The target is a DUF4440 domain-containing protein from Burkholderiaceae: MTTEPALQQLAAELEARRWNLILQGDAQTLSTLLSDDLLFVHSSGLSDSKQSYLSSIEAGAAVYHSADREIASVVPLGDAAFFVTGTVRMAVTLRGTPRTLHSVFTVVWRREEDTWRLALHQTTALPA

The starting binder is a nanobody, numbered sequentially along its chain: EVQLVESGGGLVQAGGSLRLSCVASGIILGLSRNAWYRQPPGNERDWVATIKGEKLFYADSVKGRFTVSRDNAKNTLYLQMNSLEPEDTATYYCWDVDKMIWGQGTLVTVSS

The two are predicted to dock like this:
């Protein structure tokens, strides 16, 4: 098990890399960070699989312009997983409409072989 | 100046077909992701289809009935719509995803 400071640094690096790829629209590289059994739950309550999430980014149905994030906690789940909580404020164009979203997030990262992959994402909308 | 101009809308009977065109000026469509959206009366715009290079993406509601294509020599995006249903009634918009530019729309009305 990594120490708490080392785990916090790993979480910060993985989240930064994930978001950088989302902001670039790089669905192909982003795919390498996602578990094949990913469940991605949006604040609307709709959910995506790995394939449908990546397709929405590649097709431009969701275009992310900025994401200001604050990590609140990083909690290990044994030796091969951890979850991250925090807040995110995003500027996004969804189905052609510009929006600002502000949410609490929870994500689960899991080690698969020698690679960390995102296994679960869920957000809950905060008041504007 | 950049423009996207849609055409080919009109009134069509259920089960019929229609082809929409979107001619671009001031940008090169083939260097971008290009999409069709539609806005049913009284509703929000909804994604229909996207072309990125040679990759094609479709909303579940139109898959198998609609085909998106692009003629790079004419700088024109197309939407072939077959087996039209009354629920396909909407204003259809051309959208350049990367430049974030909308066309002005063309109305499609599908009657029973």
């Amino acid at each position: 098990m990594t120490t708490e400071p080392a785990l916090q640094q790993l979480a910060a690096e993985l989240e930064a890399r994930r978001w950088n790829l989302i902001l670039q629209g790089d669905a192909q590289t982003l795919s390498t960070l996602l578990s094949d059994d990913l469940l991605f739950v949006h604040s609307s309550g709709l959910s995506d699989s790995k394939q449908s999430y990546l397709s929405s980014i590649e097709a431009g149905a969701a275009v992310y312009h900025s994401a200001d994030r604050e990590i609140a906690s990083v909690v290990p789940l044994g030796d091969a997983a951890f979850f991250v909580t925090g807040t995110v404020r995003m500027a996004v164009t969804l189905r052609g409409t510009p929006r600002t979203l502000h949410s609490v997030f929870t994500v689960v990262w899991r080690r698969e072989e020698d690679t960390w992959r995102l296994a679960l994402h869920q957000t809950t909308a905060l008041p504007a | 100046e950049v423009q996207l101009v849609e055409s080919g809308g009109g009134l069509v009977q259920a089960g019929g077909s229609l082809r929409l065109s979107c001619v671009a000026s001031g940008i090169i469509l083939g260097l971008s992701r290009n999409a069709w959206y539609r806005q049913p009366p009284g509703n929000e715009r909804d994604w229909v289809a996207t072309i990125k290079g040679e990759k094609l993406f479709y909303a579940d509601s139109v898959k198998g009935r609609f085909t998106v294509s692009r003629d790079n020599a004419k700088n024109t995006l197309y939407l072939q719509m077959n087996s039209l249903e009354p629920e396909d009634t909407a204003t259809y918009y051309c959208w350049d995803v990367d430049k974030m530019i909308w066309g002005q729309g063309t109305l499609v009305t599908v009657s029973s």

None of these binders has been made or tested, so every structure and binding effect is a prediction.

Problem: What happens on changing the binder's leucine 31 to lysine? Leu31 sits in CDR1, the first binding loop, and has no lasting contact with the target.

Solution: The prediction is essentially unchanged, so the starting design remains the incumbent, the best so far. Lys31 also makes no lasting contact, which probably explains why the added charge matters little.

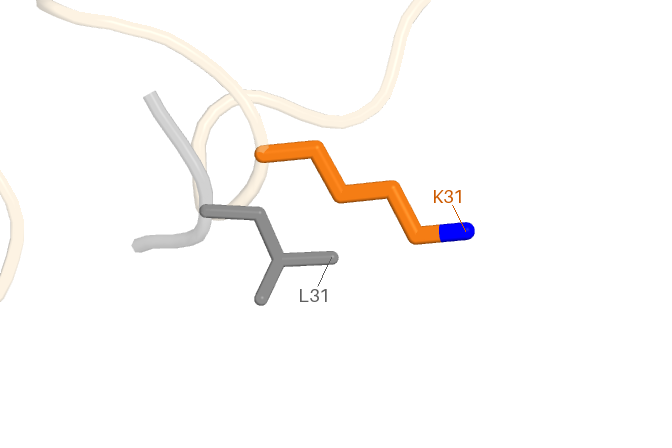
Leucine 31 to lysine, with the old side chain gray and the new one orange; target residues, blue in close-ups, are too distant to appear. Dashes in these pictures mark polar contacts in a single prediction; the text goes by what most predictions agree on, which may be fewer bonds.

Problem: Asn34, also in CDR1, does not engage the target either. What does asparagine 34 to threonine do?

Solution: This design is a poorer predicted binder, with no reliable placement on the target. The contacts do not explain why.

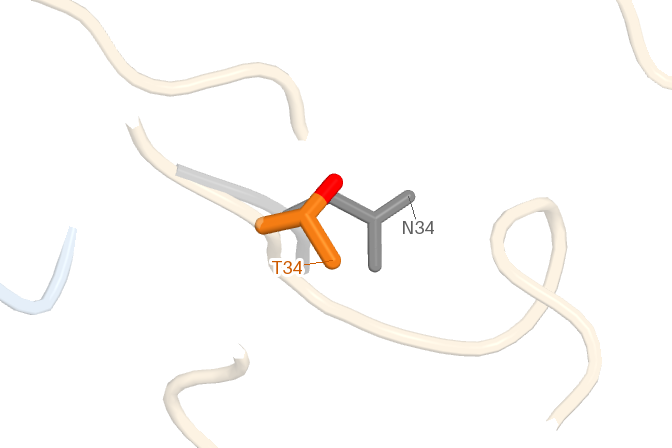
Asparagine 34 to threonine, with no target residue near enough to draw.

Problem: In CDR3, Met100 rests against the target's His65. How does methionine 100 to proline fare?

Solution: It comes out behind in the prediction, and its docking is uncertain. Proline is shorter and restricts the backbone, which may not suit the loop in this particular sequence.

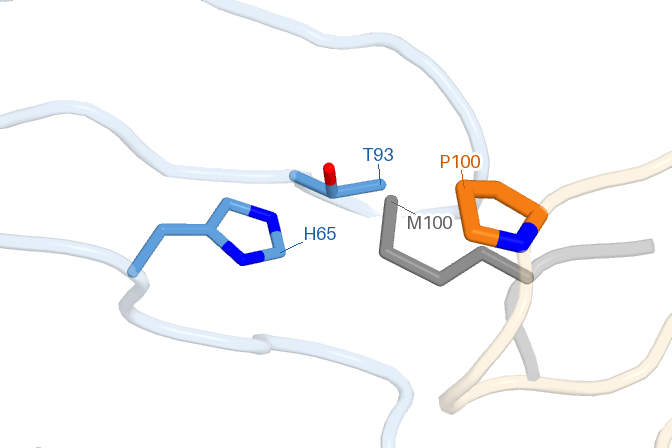
Methionine 100 to proline, beside target His65 and Thr93.

Problem: Val97 in CDR3 lies against the target's Gly60. What about valine 97 to proline?

Solution: The design is predicted to bind more weakly and finds no convincing orientation. Valine can sit closely against a glycine's exposed backbone, and proline may bend the loop away from that fit.

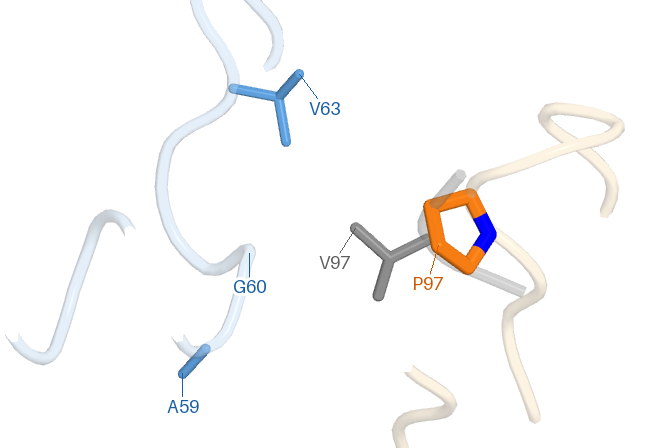
Valine 97 to proline, overlaid on the incumbent's pose near target Ala59, Gly60 and Val63.

Problem: Phe57 in CDR2 covers Glu58 and Ala59 at the end of a target helix. What follows from phenylalanine 57 to threonine?

Solution: Predicted binding weakens, and the complex is poorly defined. A small, polar threonine probably cannot cover the surface that the phenyl ring does.

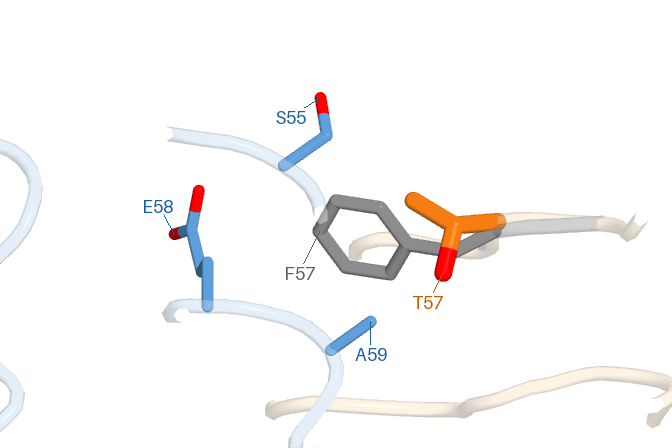
Phenylalanine 57 to threonine, overlaid on the incumbent's pose near target Ser55, Glu58 and Ala59.

Problem: Lys55 in CDR2 forms a salt bridge with the target's Glu58. How does lysine 55 to histidine compare?

Solution: It falls behind in the prediction, without a dependable binding geometry. Histidine is shorter and mostly uncharged at neutral pH, so the likely cost is the salt bridge.

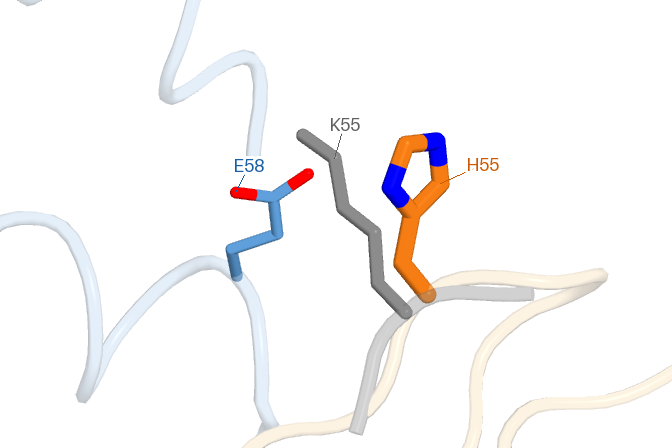
Lysine 55 to histidine, beside target Glu58.

Problem: Trp95, at the start of CDR3, has no persistent contact with the target. What is the effect of tryptophan 95 to asparagine?

Solution: The design is predicted to bind more tightly and becomes the incumbent, so Asn95 is carried forward. Asn95 has no persistent contact either, but the binder's Tyr37 gains a hydrogen bond to the backbone of target Gly60. Removing a bulky ring may let neighbouring side chains settle differently against the target.

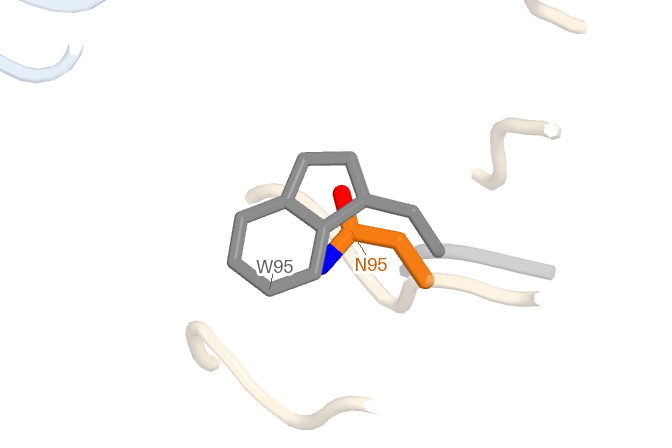
Tryptophan 95 to asparagine, with no target residue close enough to show.

Problem: Arg33 in CDR1 hydrogen-bonds to the backbone of target Ile57 and Glu58. What does arginine 33 to tyrosine do?

Solution: It gives a much poorer predicted binder whose position is unresolved. Helix ends often expose carbonyl oxygens, and arginine can donate hydrogen bonds to several at once. Tyrosine's single hydroxyl probably cannot do the same job.

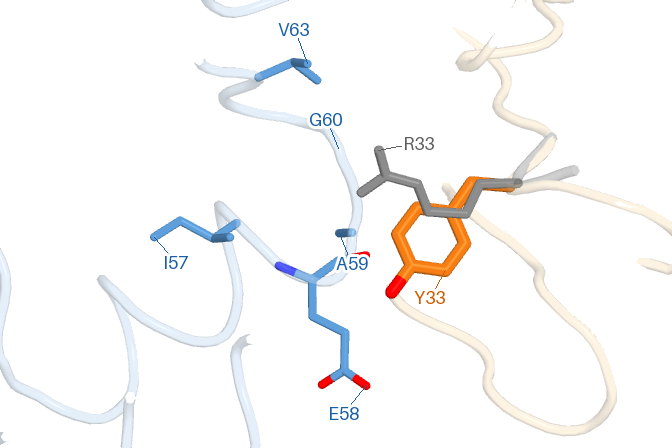
Arginine 33 to tyrosine, overlaid on the incumbent's pose near target Ile57 through Gly60 and Val63.

Problem: Lys52 in CDR2 lies along the target's Glu58 and forms a salt bridge with it. What comes of lysine 52 to arginine?

Solution: The design comes out far behind in the prediction and cannot be placed reliably. The substitution preserves the positive charge, so shape is the likelier issue: arginine's broad, flat tip may not fit where lysine's compact amine does.

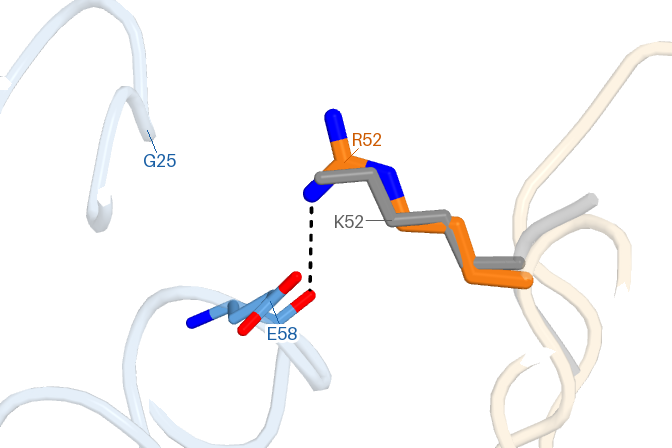
Lysine 52 to arginine, beside target Gly25 and Glu58.

Problem: The binder's Lys55 still pairs with target Glu58. What happens with lysine 55 to glutamine?

Solution: Predicted binding is far weaker, with no clear docking arrangement. Glutamine can form hydrogen bonds but is neutral. Together with the histidine result, this suggests that the position needs a positive charge.

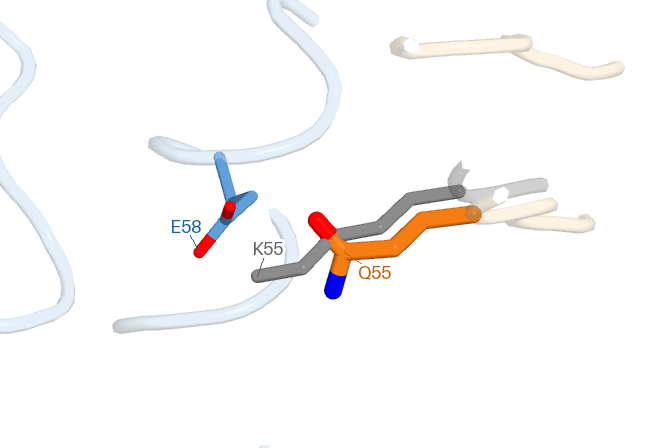
Lysine 55 to glutamine, beside target Glu58.

Problem: The binder's Phe57 presses on target Glu58 and Ala59. How does phenylalanine 57 to leucine fare?

Solution: This is a poorer predicted binder than the incumbent. Leu57 keeps both contacts, and the binder's Lys55 now lies against Glu58. However, its Lys52 loses both packing and salt bridge with Glu58, and its Asp46 loses a salt bridge with target Arg95. Leucine seems to supply suitable nonpolar character in a shape that unsettles other contacts.

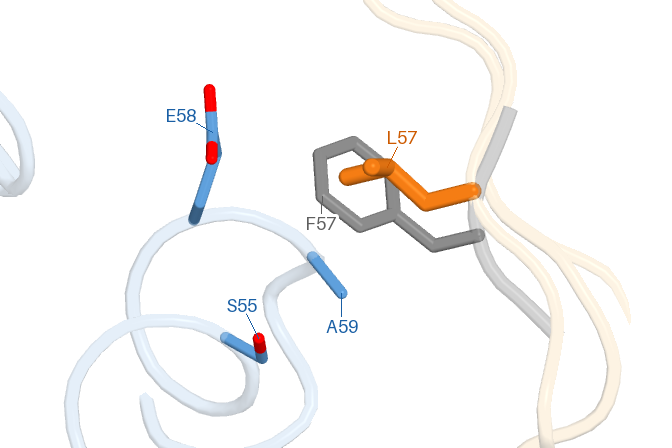
Phenylalanine 57 to leucine, beside target Ser55, Glu58 and Ala59.

Problem: The binder's Arg33 holds the target backbone at Ile57 and Glu58. What about arginine 33 to tryptophan?

Solution: The design is predicted to bind much more weakly, and no trustworthy complex emerges. Like tyrosine, tryptophan offers a rigid ring with one donor, probably a poor match for backbone oxygens that suit arginine.

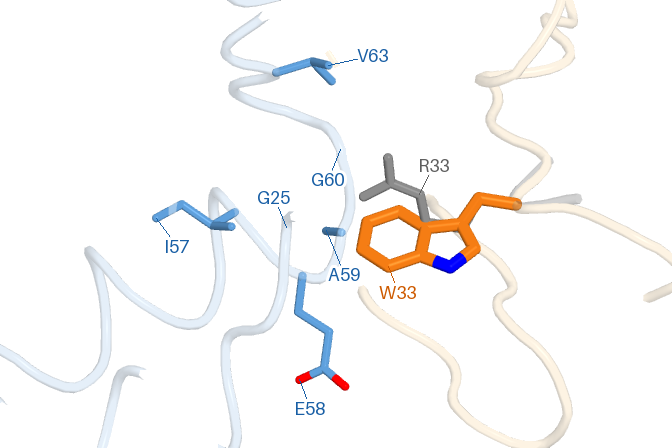
Arginine 33 to tryptophan, overlaid on the incumbent's pose near target Gly25, Ile57 through Gly60 and Val63.

Problem: What does phenylalanine 57 to histidine do, where the binder's ring meets target Glu58 and Ala59?

Solution: It lands far behind in the prediction, its placement in doubt. Histidine is aromatic but smaller and more polar, so a flat ring alone appears insufficient.

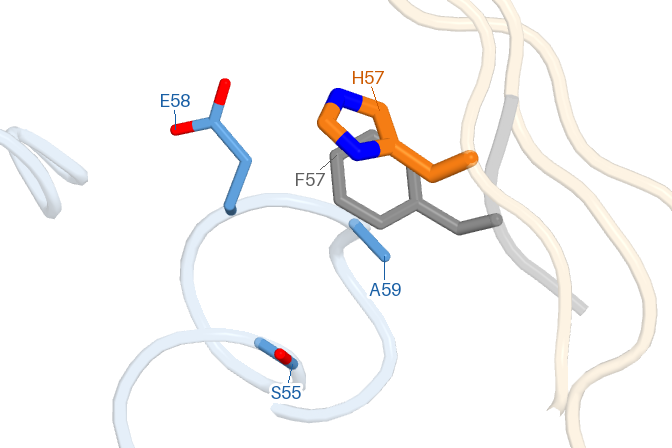
Phenylalanine 57 to histidine, beside target Ser55, Glu58 and Ala59.

Problem: At that same contact with target Glu58 and Ala59, how does phenylalanine 57 to arginine compare?

Solution: The result is a far poorer predicted binder with no settled orientation. Although arginine could in principle pair with Glu58, two binder lysines already do so. The lost nonpolar cover over Ala59 probably outweighs another charge.

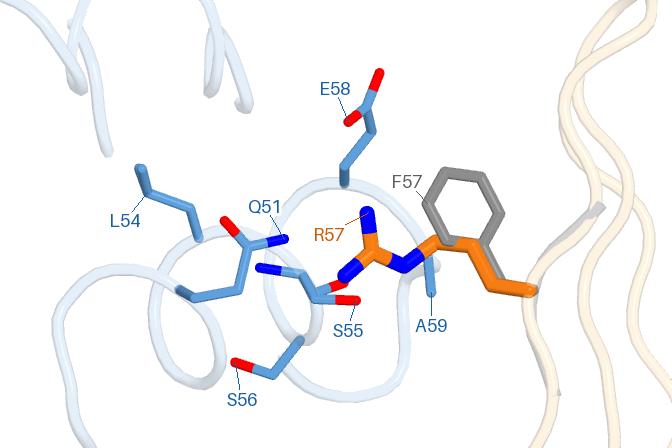
Phenylalanine 57 to arginine, overlaid on the incumbent's pose near target residues including Ser55, Glu58 and Ala59.

Problem: In the incumbent, which carries Asn95, Met100 only grazes target His65. What does methionine 100 to proline do in this setting?

Solution: It comes out far ahead in the prediction and becomes the incumbent. Pro100 has no lasting target contact, but the interface shifts elsewhere. The binder's Trp47 gains a hydrogen bond between its backbone and that of target Arg95, while its Lys55 and Val97 gain packing against target Glu58 and Gly60, respectively. Its Tyr37 gives up the hydrogen bond to Gly60.

The same substitution is unfavorable alongside Trp95, so its effect depends on binder position 95. Proline may stabilize a useful CDR3 shape that is accessible only once the large ring is gone.

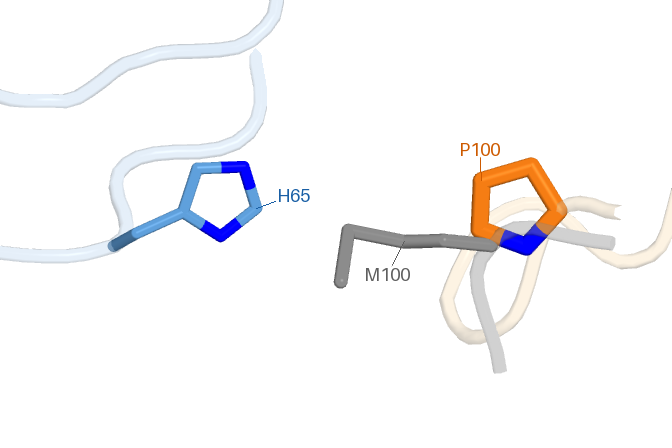
Methionine 100 to proline, beside target His65.

Problem: With Asn95 and Pro100 in place, the binder's Phe57 still rests on target Glu58 and Ala59. What does phenylalanine 57 to arginine do now?

Solution: Predicted binding is again much weaker, and the docking is unreliable. The apparent need for a nonpolar side chain here survives the change in CDR3.

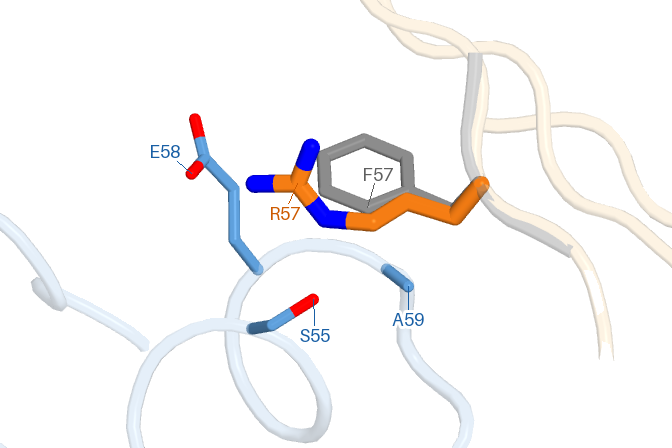
Phenylalanine 57 to arginine, overlaid on the incumbent's pose near target Ser55, Glu58 and Ala59.

The best design overall combines tryptophan 95 to asparagine with methionine 100 to proline, and is a far better predicted binder than the start, with a confidently modelled interface.

Its sequence is: EVQLVESGGGLVQAGGSLRLSCVASGIILGLSRNAWYRQPPGNERDWVATIKGEKLFYADSVKGRFTVSRDNAKNTLYLQMNSLEPEDTATYYCNDVDKPIWGQGTLVTVSS

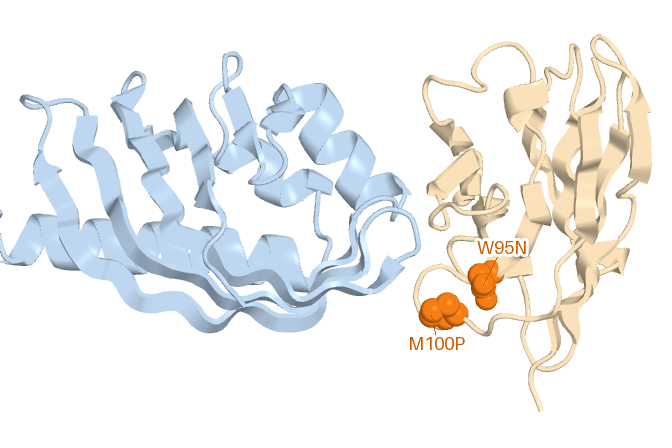
The final complex, with the target pale blue, the binder pale orange and the substituted side chains as orange spheres.

The predictions favor a binder that surrounds the end of the target helix at Ile57, Glu58 and Ala59. That means arginine at binder position 33 to hydrogen-bond with the backbone, lysines at 52 and 55 to pair with Glu58, and phenylalanine at 57 to cover Glu58 and Ala59. The binder's Thr50 adds a hydrogen bond to the Ala59 backbone, and its Val97 fits against target Gly60.

The nanobody's framework supplies a second patch, though no substitution probes it. Its acidic Glu44 and Asp46 pair with target Arg99 and Arg95, and its Arg45 hydrogen-bonds with target Gly96 and Thr97. Its aromatic Tyr37 lies against target Arg95 and Gly96, and its Trp47 against target Ala59, Ala61 and Arg95.

Within the binder, the predictions disfavor tyrosine or tryptophan at 33, threonine at 34, arginine at 52, neutral replacements at 55, smaller or more polar side chains at 57, and proline at 97. They favor asparagine at 95 and, alongside it, proline at 100, a pair that appears to improve the fit without either residue holding the target directly.